The target is UPF0250 protein MCA0107 from Methylococcus: MSLDALLEFPCEFPIKVFGPAEGDFAASVEAAVRLAAPELEELGVAVRASGGGRFVAVTVTFIASSQAQIEAIYQRIGTLPGVLMVL

The starting binder is a nanobody, numbered sequentially along its chain: EVQLVESGGGLVQPGGSLRLSCAASGRTSGIFLLGWFRQAPGKGRELVASIRVSDGSTYYPDSVEGRFTISRDNAKRMVYLQMNSLRAEDTAVYYCAANGLDDSGVFSHYWGQGTQVTVSS

This is the structural model for those sequences.
């Protein structure tokens, strides 16, 4: 496990995901978060084009309730088709 | 457990070139994404290149596209960042990074210690 920051829950937590602009990638990221953490009330989603429009950076922001919740979200996002990097 | 160690940073003049290397060791079989981030003083980390292990697909943000190239040598477990046409704004600490699953199937981030690149006349 990589070095964790000291998080005090609940806290606002952003995850940034880079992937293809084609298809439903941003929708897939949002769906992955909802499946991993169906208890979330609010989910912020921001999408920014990159690479001359060939790629997007999708930022999902949520109120995290535990380290386990964050890990579950990362696991589902990190295995999405077409992901180019996850922060 | 994965370890990433960067090298190749240094001082270079504007317009110059530099190649960074990242040696990956340990249980690298679970890695599926590799990349380079940079962090300038007083700024957050910025992704400047990534490569997907399965098919070699690459990503670059607009700020470096056409100037930076990520590549891999799988046999040597090396990742490279070729940086051309360097500018003062490229001055930063550059970090090698990886996304992967550990032995228990848990998503993990791996980071190197960083190598300094300074572009100055």
């Amino acid at each position: 496990m990589s070095l964790d920051a000291l998080l005090e829950f609940p806290c606002e937590f952003p995850i940034k995901v880079f992937g293809p602009a084609e298809g439903d990638f941003a929708a897939s990221v949002e769906a992955a978060v909802r499946l991993a953490a169906p208890e979330l009330e609010e989910l912020g989603v921001a999408v920014r084009a990159s690479g001359g429009g060939r790629f997007v950076a999708v930022t999902v922001t949520f109120i995290a309730s535990s380290q386990a919740q964050i890990e579950a979200i990362y696991q589902r996002i990190g295995t999405l088709p077409g992901v180019l990097m996850v922060l | 457990e994965v370890q990433l160690v960067e090298s190749g940073g240094g001082l270079v003049q504007p317009g110059g070139s530099l190649r960074l290397s990242c040696a990956a060791s340990g249980r690298t079989s679970g890695i599926f994404l590799l990349g380079w981030f940079r962090q300038a003083p007083g700024k957050g980390r910025e992704l400047v290149a990534s490569i997907r292990v399965s098919d070699g697909s690459t990503y670059y943000p607009d700020s470096v596209e056409g100037r930076f190239t990520i590549s891999r040598d799988n046999a040597k477990r090396m990742v490279y960042l070729q940086m051309n046409s360097l500018r003062a704004e490229d001055t930063a600490v550059y970090y090698c990074a990886a996304n992967g699953l550990d032995d228990s199937g848990v998503f993990s981030h791996y980071w190197g210690q960083g190598t300094q690149v300074t572009v100055s006349s």

All structures and binding outcomes described here are computed rather than measured, and may be mistaken.

## Step 1: Leu33 and Arg52

The binder takes isoleucine in place of Leu33 in CDR1 and lysine in place of Arg52 in CDR2. Leu33 rests against target Val83, Leu84 and Met85, while Arg52 hydrogen-bonds to the target backbone at Gly82 and Val83. Against the target, this form is predicted to perform worse than the parent sequence, meaning the best design so far. Isoleucine keeps leucine's partners, but lysine only brushes the target loop.

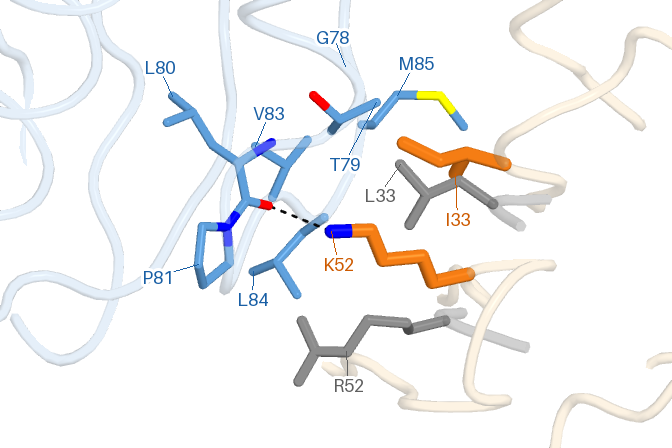
Isoleucine in place of Leu33 and lysine in place of Arg52 near target Val83, Leu84 and Met85, with old side chains gray, new ones orange and target residues blue. These views use one predicted model apiece and draw its polar contacts as dashes; some don't hold up in repeat predictions, and the text doesn't count them.

## Step 2: Arg52

Lysine in place of Arg52, the donor to the target backbone, is now tested alone. With this mutation applied, binding is predicted to be roughly maintained, and the parent sequence stays. Lysine finds no stable partner, so arginine's hydrogen bonds seem dispensable here. The loss in step 1 therefore probably involves the β-branched isoleucine.

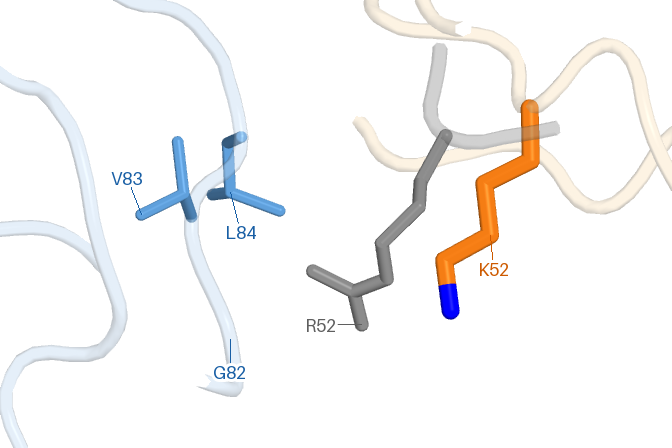
Lysine in place of Arg52, beside target Gly82, Val83 and Leu84.

## Step 3: Arg52

Leucine in place of Arg52 offers the same target backbone a nonpolar side chain. Against the parent sequence, the variant loses heavily on predicted affinity. No reliable binding geometry emerges. Since lysine is tolerated, this site may favor a long, positively charged side chain near the loop's carbonyls.

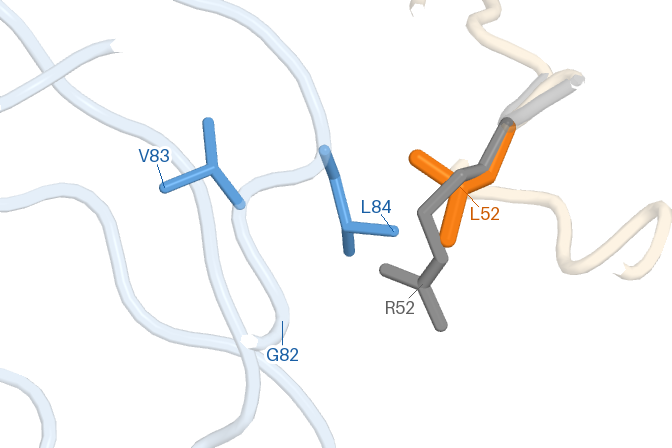
Leucine in place of Arg52, overlaid on the parent pose by target Gly82, Val83 and Leu84.

## Step 4: Phe32 and Arg52

The changes are histidine in place of Phe32, which grazes target Gly78 from CDR1, and serine in place of the loop-binding Arg52. The modelled hold on the target is much looser, and the complex is poorly defined. Serine lacks arginine's reach and charge, although histidine may share the blame.

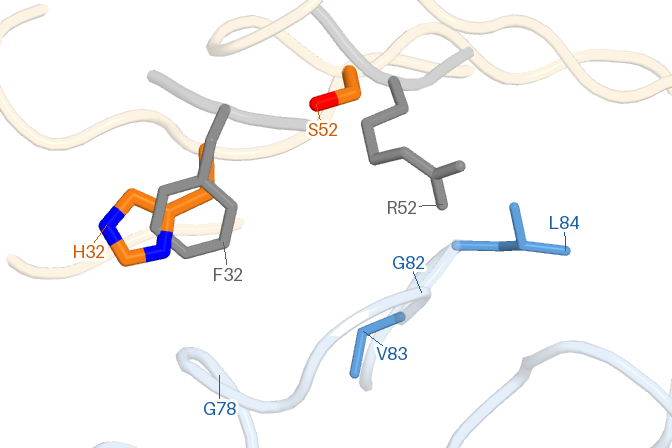
Serine in place of Arg52 and histidine in place of Phe32, with target Gly78, Gly82 and Val83.

## Step 5: Leu34, Asn99, Gly105 and Phe107

This step puts proline in place of Leu34, which skims target Met85, and, in CDR3, tyrosine in place of Asn99, isoleucine in place of Gly105 and glutamate in place of Phe107. Asn99 and Gly105 hydrogen-bond to target Val86 and Gln75 respectively, and Phe107 covers target Tyr74, Gly78 and Val86. Predicted affinity is severely compromised, with no dependable placement of the binder. A charge on a nonpolar patch and a proline that could distort the fold are both plausible causes.

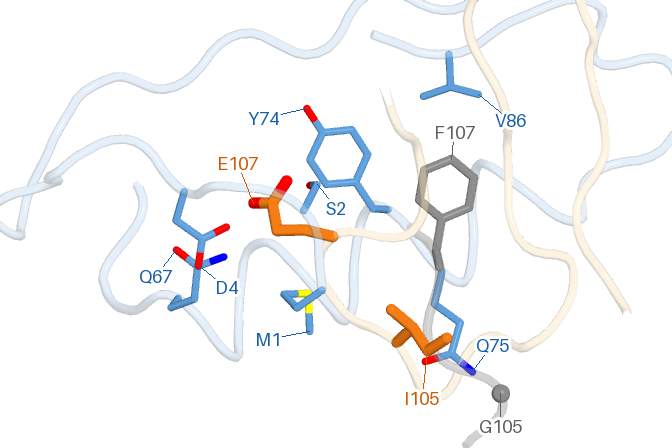
Glutamate in place of Phe107 and isoleucine in place of Gly105, overlaid on the parent pose by target Tyr74, Gln75 and Val86.

## Step 6: Gly35, Ser50, Arg52 and Phe107

The binder receives alanine in place of Gly35, glycine in place of Ser50, lysine in place of Arg52 and methionine in place of Phe107. Gly35 lightly touches target Met85, Ser50 and Arg52 bond to the target backbone, and Phe107 lies against target Tyr74. Introducing these mutations sharply lowers computed affinity and leaves the binding mode unresolved. Lysine alone is tolerated, which points to the other three or to the combination.

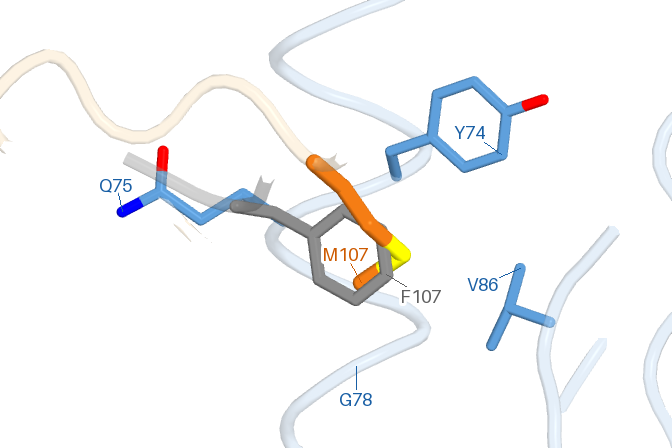
Methionine in place of Phe107, near target Tyr74, Gly78 and Val86.

## Step 7: Gly35 and Asn99

Arginine in place of Gly35, at the edge of target Met85, accompanies aspartate in place of Asn99, which bonds to the backbone of target Val86. This form is predicted to perform far worse than the parent sequence, and cannot be placed reliably. Arginine may be too bulky here, and aspartate lacks asparagine's hydrogen-bond donor.

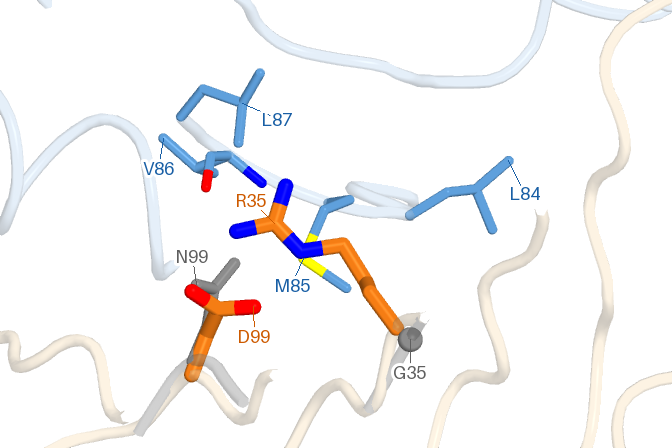
Aspartate in place of Asn99 and arginine in place of Gly35, overlaid on the parent pose by target Met85 and Val86.

## Step 8: Leu34, Arg52, Thr58 and Tyr59

Valine appears in place of each of Leu34, Arg52 and Thr58, with tryptophan in place of Tyr59. Leu34 and Thr58 make marginal contacts and Arg52 holds the target loop, while Tyr59 in CDR2 meets target Phe18, Phe55 and Leu84 and hydrogen-bonds to target Ser50. With these applied, binding is expected to be greatly reduced. No convincing complex forms, echoing step 3, where position 52 also becomes nonpolar.

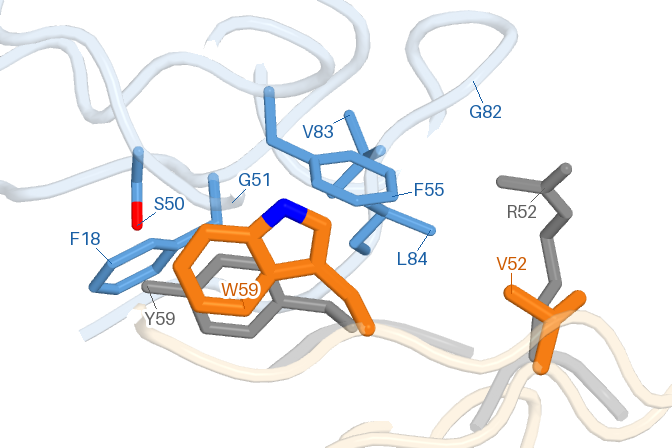
Tryptophan in place of Tyr59 and valine in place of Arg52, overlaid on the parent pose by target Phe18, Phe55 and Val83.

## Step 9: Leu101 and His109

CDR3 takes isoleucine in place of Leu101, which has no lasting target contact, and arginine in place of His109, which leans on target Tyr74. The variant wins on predicted affinity and becomes the parent sequence. Arg109 forms a salt bridge with target Asp4, hydrogen-bonds to target Tyr74 and lies along target Val86 and Leu87, whereas Ile101 just reaches target Gln75. Arginine's length and charged tip offer the likelier explanation, though neither mutation is tested alone.

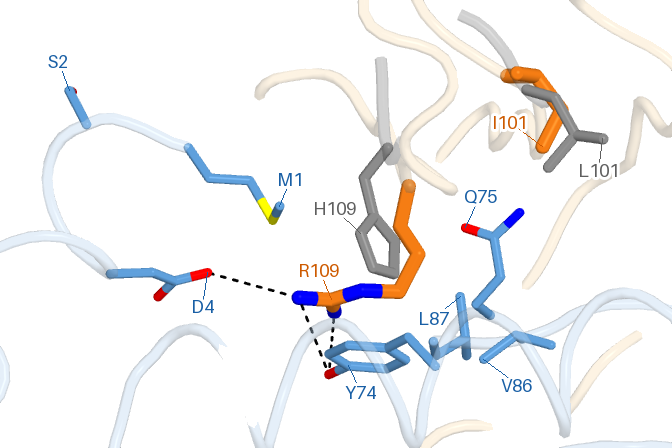
Arginine in place of His109 and isoleucine in place of Leu101, with target Asp4, Tyr74, Gln75 and Leu87.

## Step 10: Gly100

The change is tyrosine in place of Gly100, a CDR3 residue with no persistent target partner. The predicted hold on the target is looser. Tyrosine finds no partner either, and contacts elsewhere are both gained and lost, so the interface gives no clear explanation.

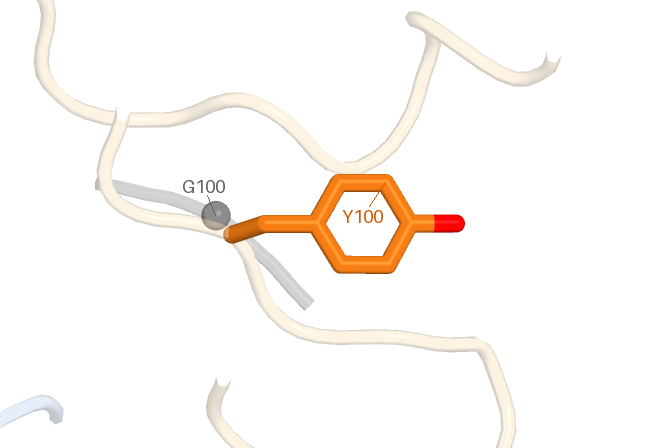
Tyrosine in place of Gly100, with no target residue close enough to draw.

## Step 11: Tyr59 and Gly105

Tryptophan in place of Tyr59 is paired with threonine in place of Gly105. In this parent, Tyr59 sits against target Phe55 and Leu84, and the Gly105 backbone bonds to target Gln75. Computed affinity is compromised. Both new residues keep those contacts, leaving the loss unexplained.

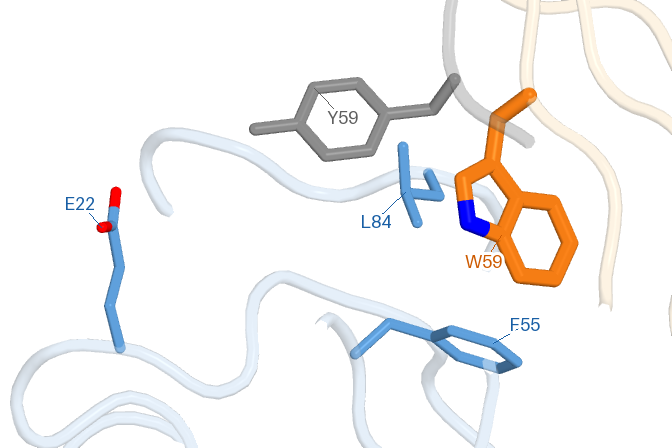
Tryptophan in place of Tyr59, near target Phe55 and Leu84.

## Step 12: Leu33

Valine in place of Leu33 shortens the side chain facing target Val83, Leu84 and Met85. Introducing it raises predicted affinity, and the mutation is carried forward. Val33 retains target Leu84 and Met85, while binder Phe32, Phe37 and Arg52 gain packing against target Gly78, Met85 and Gly82 respectively. A slightly smaller residue may let its neighbors settle closer, which the equally branched but larger isoleucine would not.

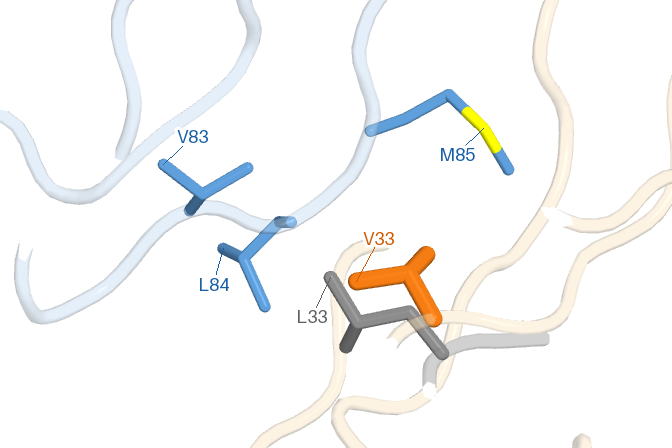
Valine in place of Leu33, facing target Val83, Leu84 and Met85.

## Step 13: Leu34, Thr58, Ile101 and Arg109

The mutations are proline in place of Leu34, aspartate in place of Thr58, and glycine in place of both Ile101 and Arg109. The first two positions scarcely meet the target, but Ile101 and Arg109 now rest on target Gly78 and Leu87 respectively. This form is predicted to perform far worse than the parent sequence, with no settled orientation. The glycines remove packing surface and may slacken CDR3, and proline is again suspect.

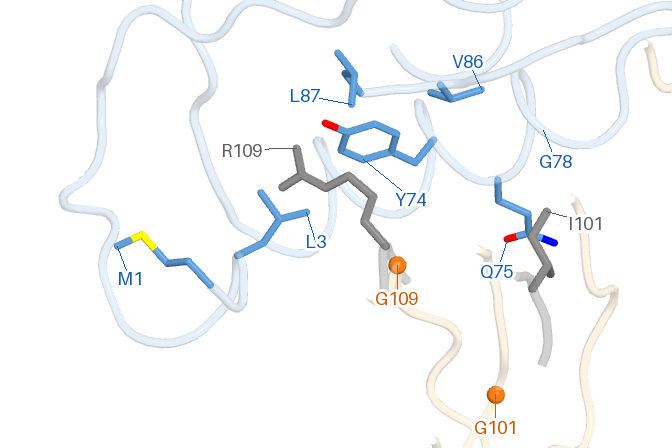
Glycine in place of Arg109 and Ile101, overlaid on the parent pose by target Tyr74, Gly78 and Leu87.

## Step 14: Arg52, Ser57, Tyr59 and Gly105

Glutamate in place of Arg52 and valine in place of Tyr59 alter residues that hydrogen-bond to target Val83 and Ser50 respectively. Threonine in place of Ser57 and leucine in place of Gly105 alter glancing contacts with target Leu84 and Gln75. With all four applied, modelled binding is greatly reduced and its geometry uncertain. Charge reversal and the loss of an aromatic ring are the likeliest causes.

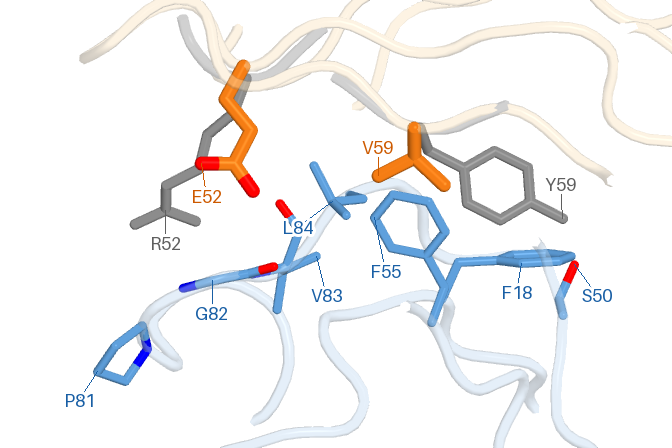
Valine in place of Tyr59 and glutamate in place of Arg52, overlaid on the parent pose by target Phe18, Phe55 and Val83.

## Step 15: Ser57 and Phe107

Alanine in place of Ser57, which brushes target Leu84, comes with tyrosine in place of Phe107, which contacts target Tyr74 and Val86. Against the parent sequence, the variant loses heavily on predicted affinity. Tyr107 adds contacts with target Gln75 and Gly78, but binder Phe32 and Ile101 lose their packing on that glycine, as does Asn99 on target Val86. The added hydroxyl may displace its neighbors, although a cost from alanine cannot be excluded.

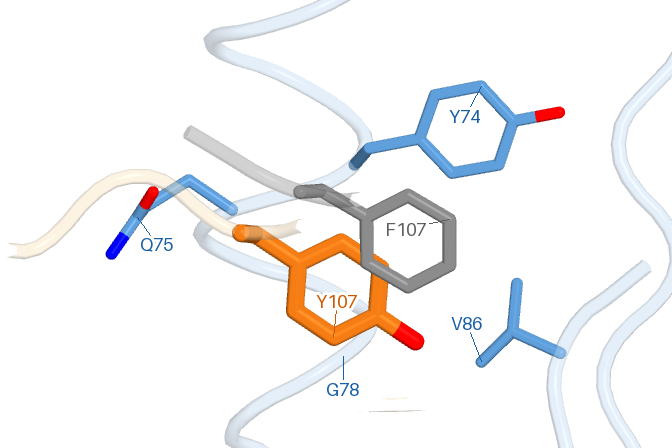
Tyrosine in place of Phe107, among target Tyr74, Gln75, Gly78 and Val86.

## Step 16: Val33, Thr58, Tyr59 and Asn99

The changes are alanine in place of Val33, tyrosine in place of Thr58, arginine in place of Tyr59 and leucine in place of Asn99. The old residues face the target's strands, including Phe55 and Leu84 to Val86. The computed hold is much looser. The binder adopts a different pose, with Arg59 salt-bridged to target Glu8 and both Ala33 and Leu99 against target Leu6, suggesting that it no longer fits the original site.

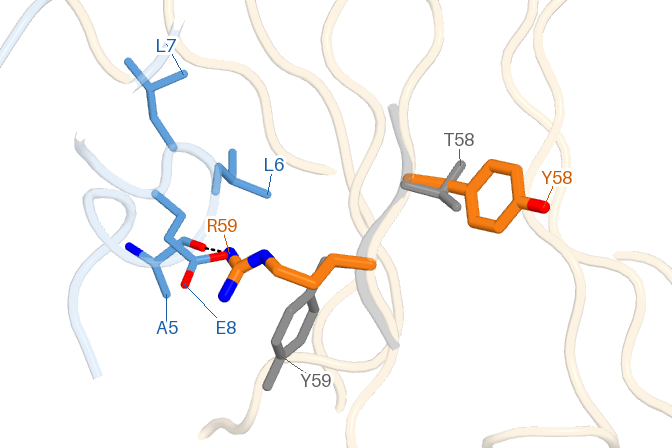
Arginine in place of Tyr59 and tyrosine in place of Thr58 near target Ala5 to Glu8, with the old binder overlaid on the new pose.

## Step 17: Arg52 and Phe107

Glutamine in place of Arg52 removes the charge beside target Gly82 and Val83, and leucine in place of Phe107 removes the ring against target Tyr74 and Val86. Introducing the pair steeply lowers predicted affinity, and no trustworthy pose remains. Polarity at position 52, or hydrophobicity at 107, may not suffice by itself.

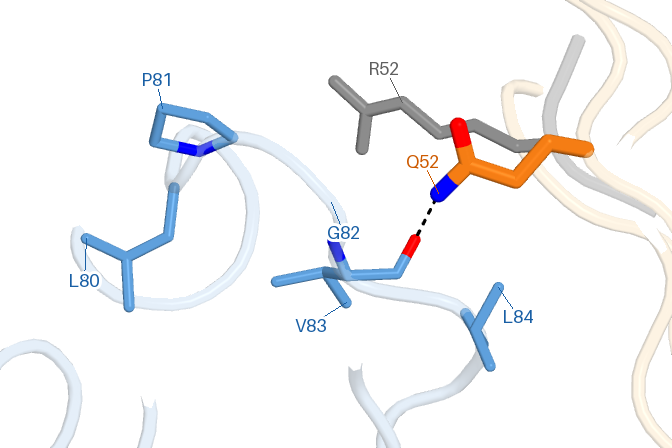
Glutamine in place of Arg52, beside target Leu80 to Leu84.

## Step 18: Val33 and Thr58

The binder takes aspartate in place of Val33, which abuts target Leu84 and Met85, and phenylalanine in place of Thr58, which skims target Phe55 and Leu84. This form is expected to perform far worse than the parent sequence, and its placement is indeterminate. Burying a carboxylate against nonpolar side chains is the more probable cause.

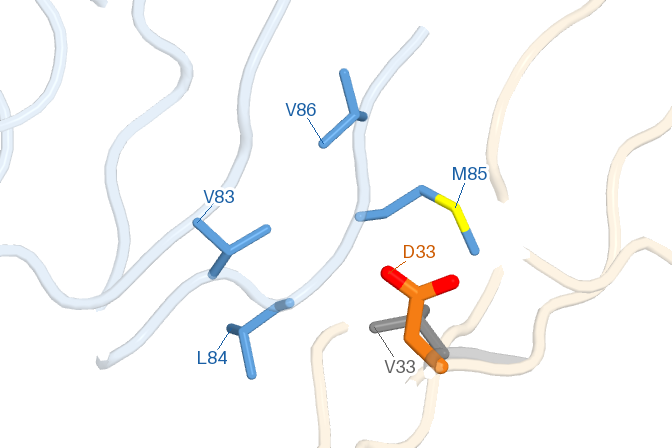
Aspartate in place of Val33, facing target Val83 to Val86.

## Step 19: Leu34, Thr58, Gly100 and Val106

This step combines valine in place of Leu34, tryptophan in place of Thr58, tyrosine in place of Gly100 and threonine in place of Val106. Leu34 grazes target Met85, Thr58 grazes target Phe55 and Leu84, and the other two have no regular partner. With these applied, predicted binding is enhanced, and all four are kept.

Trp58 lies against target Arg54 and Phe55, where a broad indole suits both a cation and an aromatic ring. Val34 and Thr106 touch the target only lightly, Tyr100 has no steady contact, and the backbone of binder Ser104 gains a hydrogen bond to target Gln75. Tryptophan is a plausible contributor, but its effect is not isolated. Tyr100, unfavorable alone in step 10, may simply be carried along.

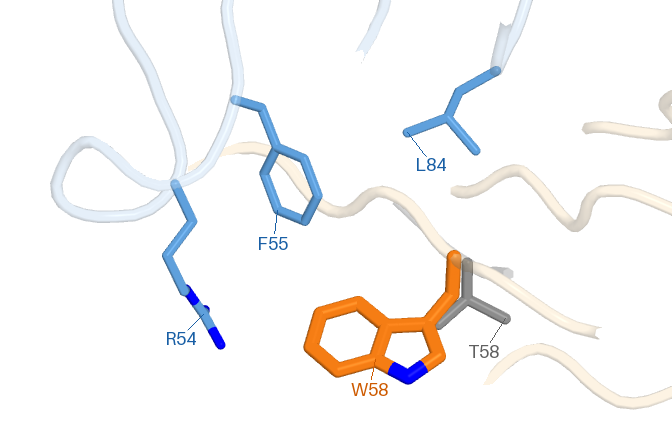
Tryptophan in place of Thr58, with target Arg54, Phe55 and Leu84.

## The resulting design

The best design is that of step 19, which is predicted to bind far better than the starting nanobody. It carries Val33, Val34, Trp58, Tyr100, Ile101, Thr106 and Arg109.

Its sequence is: EVQLVESGGGLVQPGGSLRLSCAASGRTSGIFVVGWFRQAPGKGRELVASIRVSDGSWYYPDSVEGRFTISRDNAKRMVYLQMNSLRAEDTAVYYCAANYIDDSGTFSRYWGQGTQVTVSS

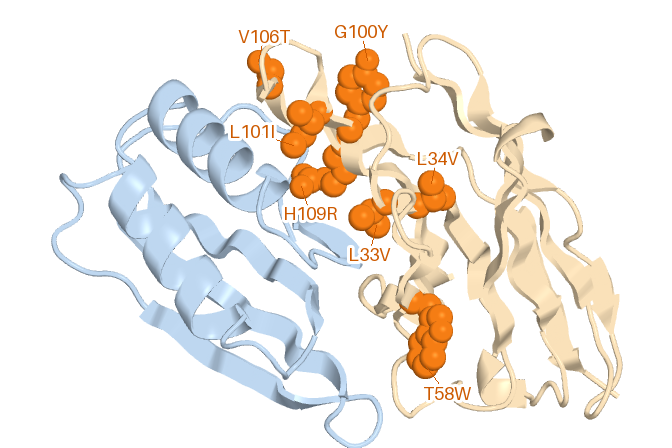
The final complex, with the target pale blue, the binder pale orange and side chains that differ from the start as orange spheres.

The predictions favor a binder that covers the target strand from Leu84 to Leu87 with nonpolar side chains while hydrogen-bonding to its backbone. On the binder, a compact valine at position 33 and the framework residues Phe37, Leu47 and Trp111 supply the packing, and Ser50 and Asn99 supply the bonds. Position 52, beside the adjoining target loop, appears to need a long cationic side chain, either arginine or lysine.

On one flank, the favored design sets the aromatic Trp58 and Tyr59 against target Phe55, with binder Asp62 bonding to the backbone of target Gly51 and Gly52, and binder Glu65 pairing with target Arg54. On the other, Ile101, Phe107 and the long Arg109 engage the target helix from Tyr74 to Thr79, while the CDR3 backbone bonds to target Gln75.

The predictions disfavor losing the positive charge at binder position 52. On the weaker evidence of combined mutations, they also disfavor charges at 33, 35 or 99, proline at 34, glycine at 101 and 109, and replacement of Tyr59 or Phe107, even by another aromatic residue.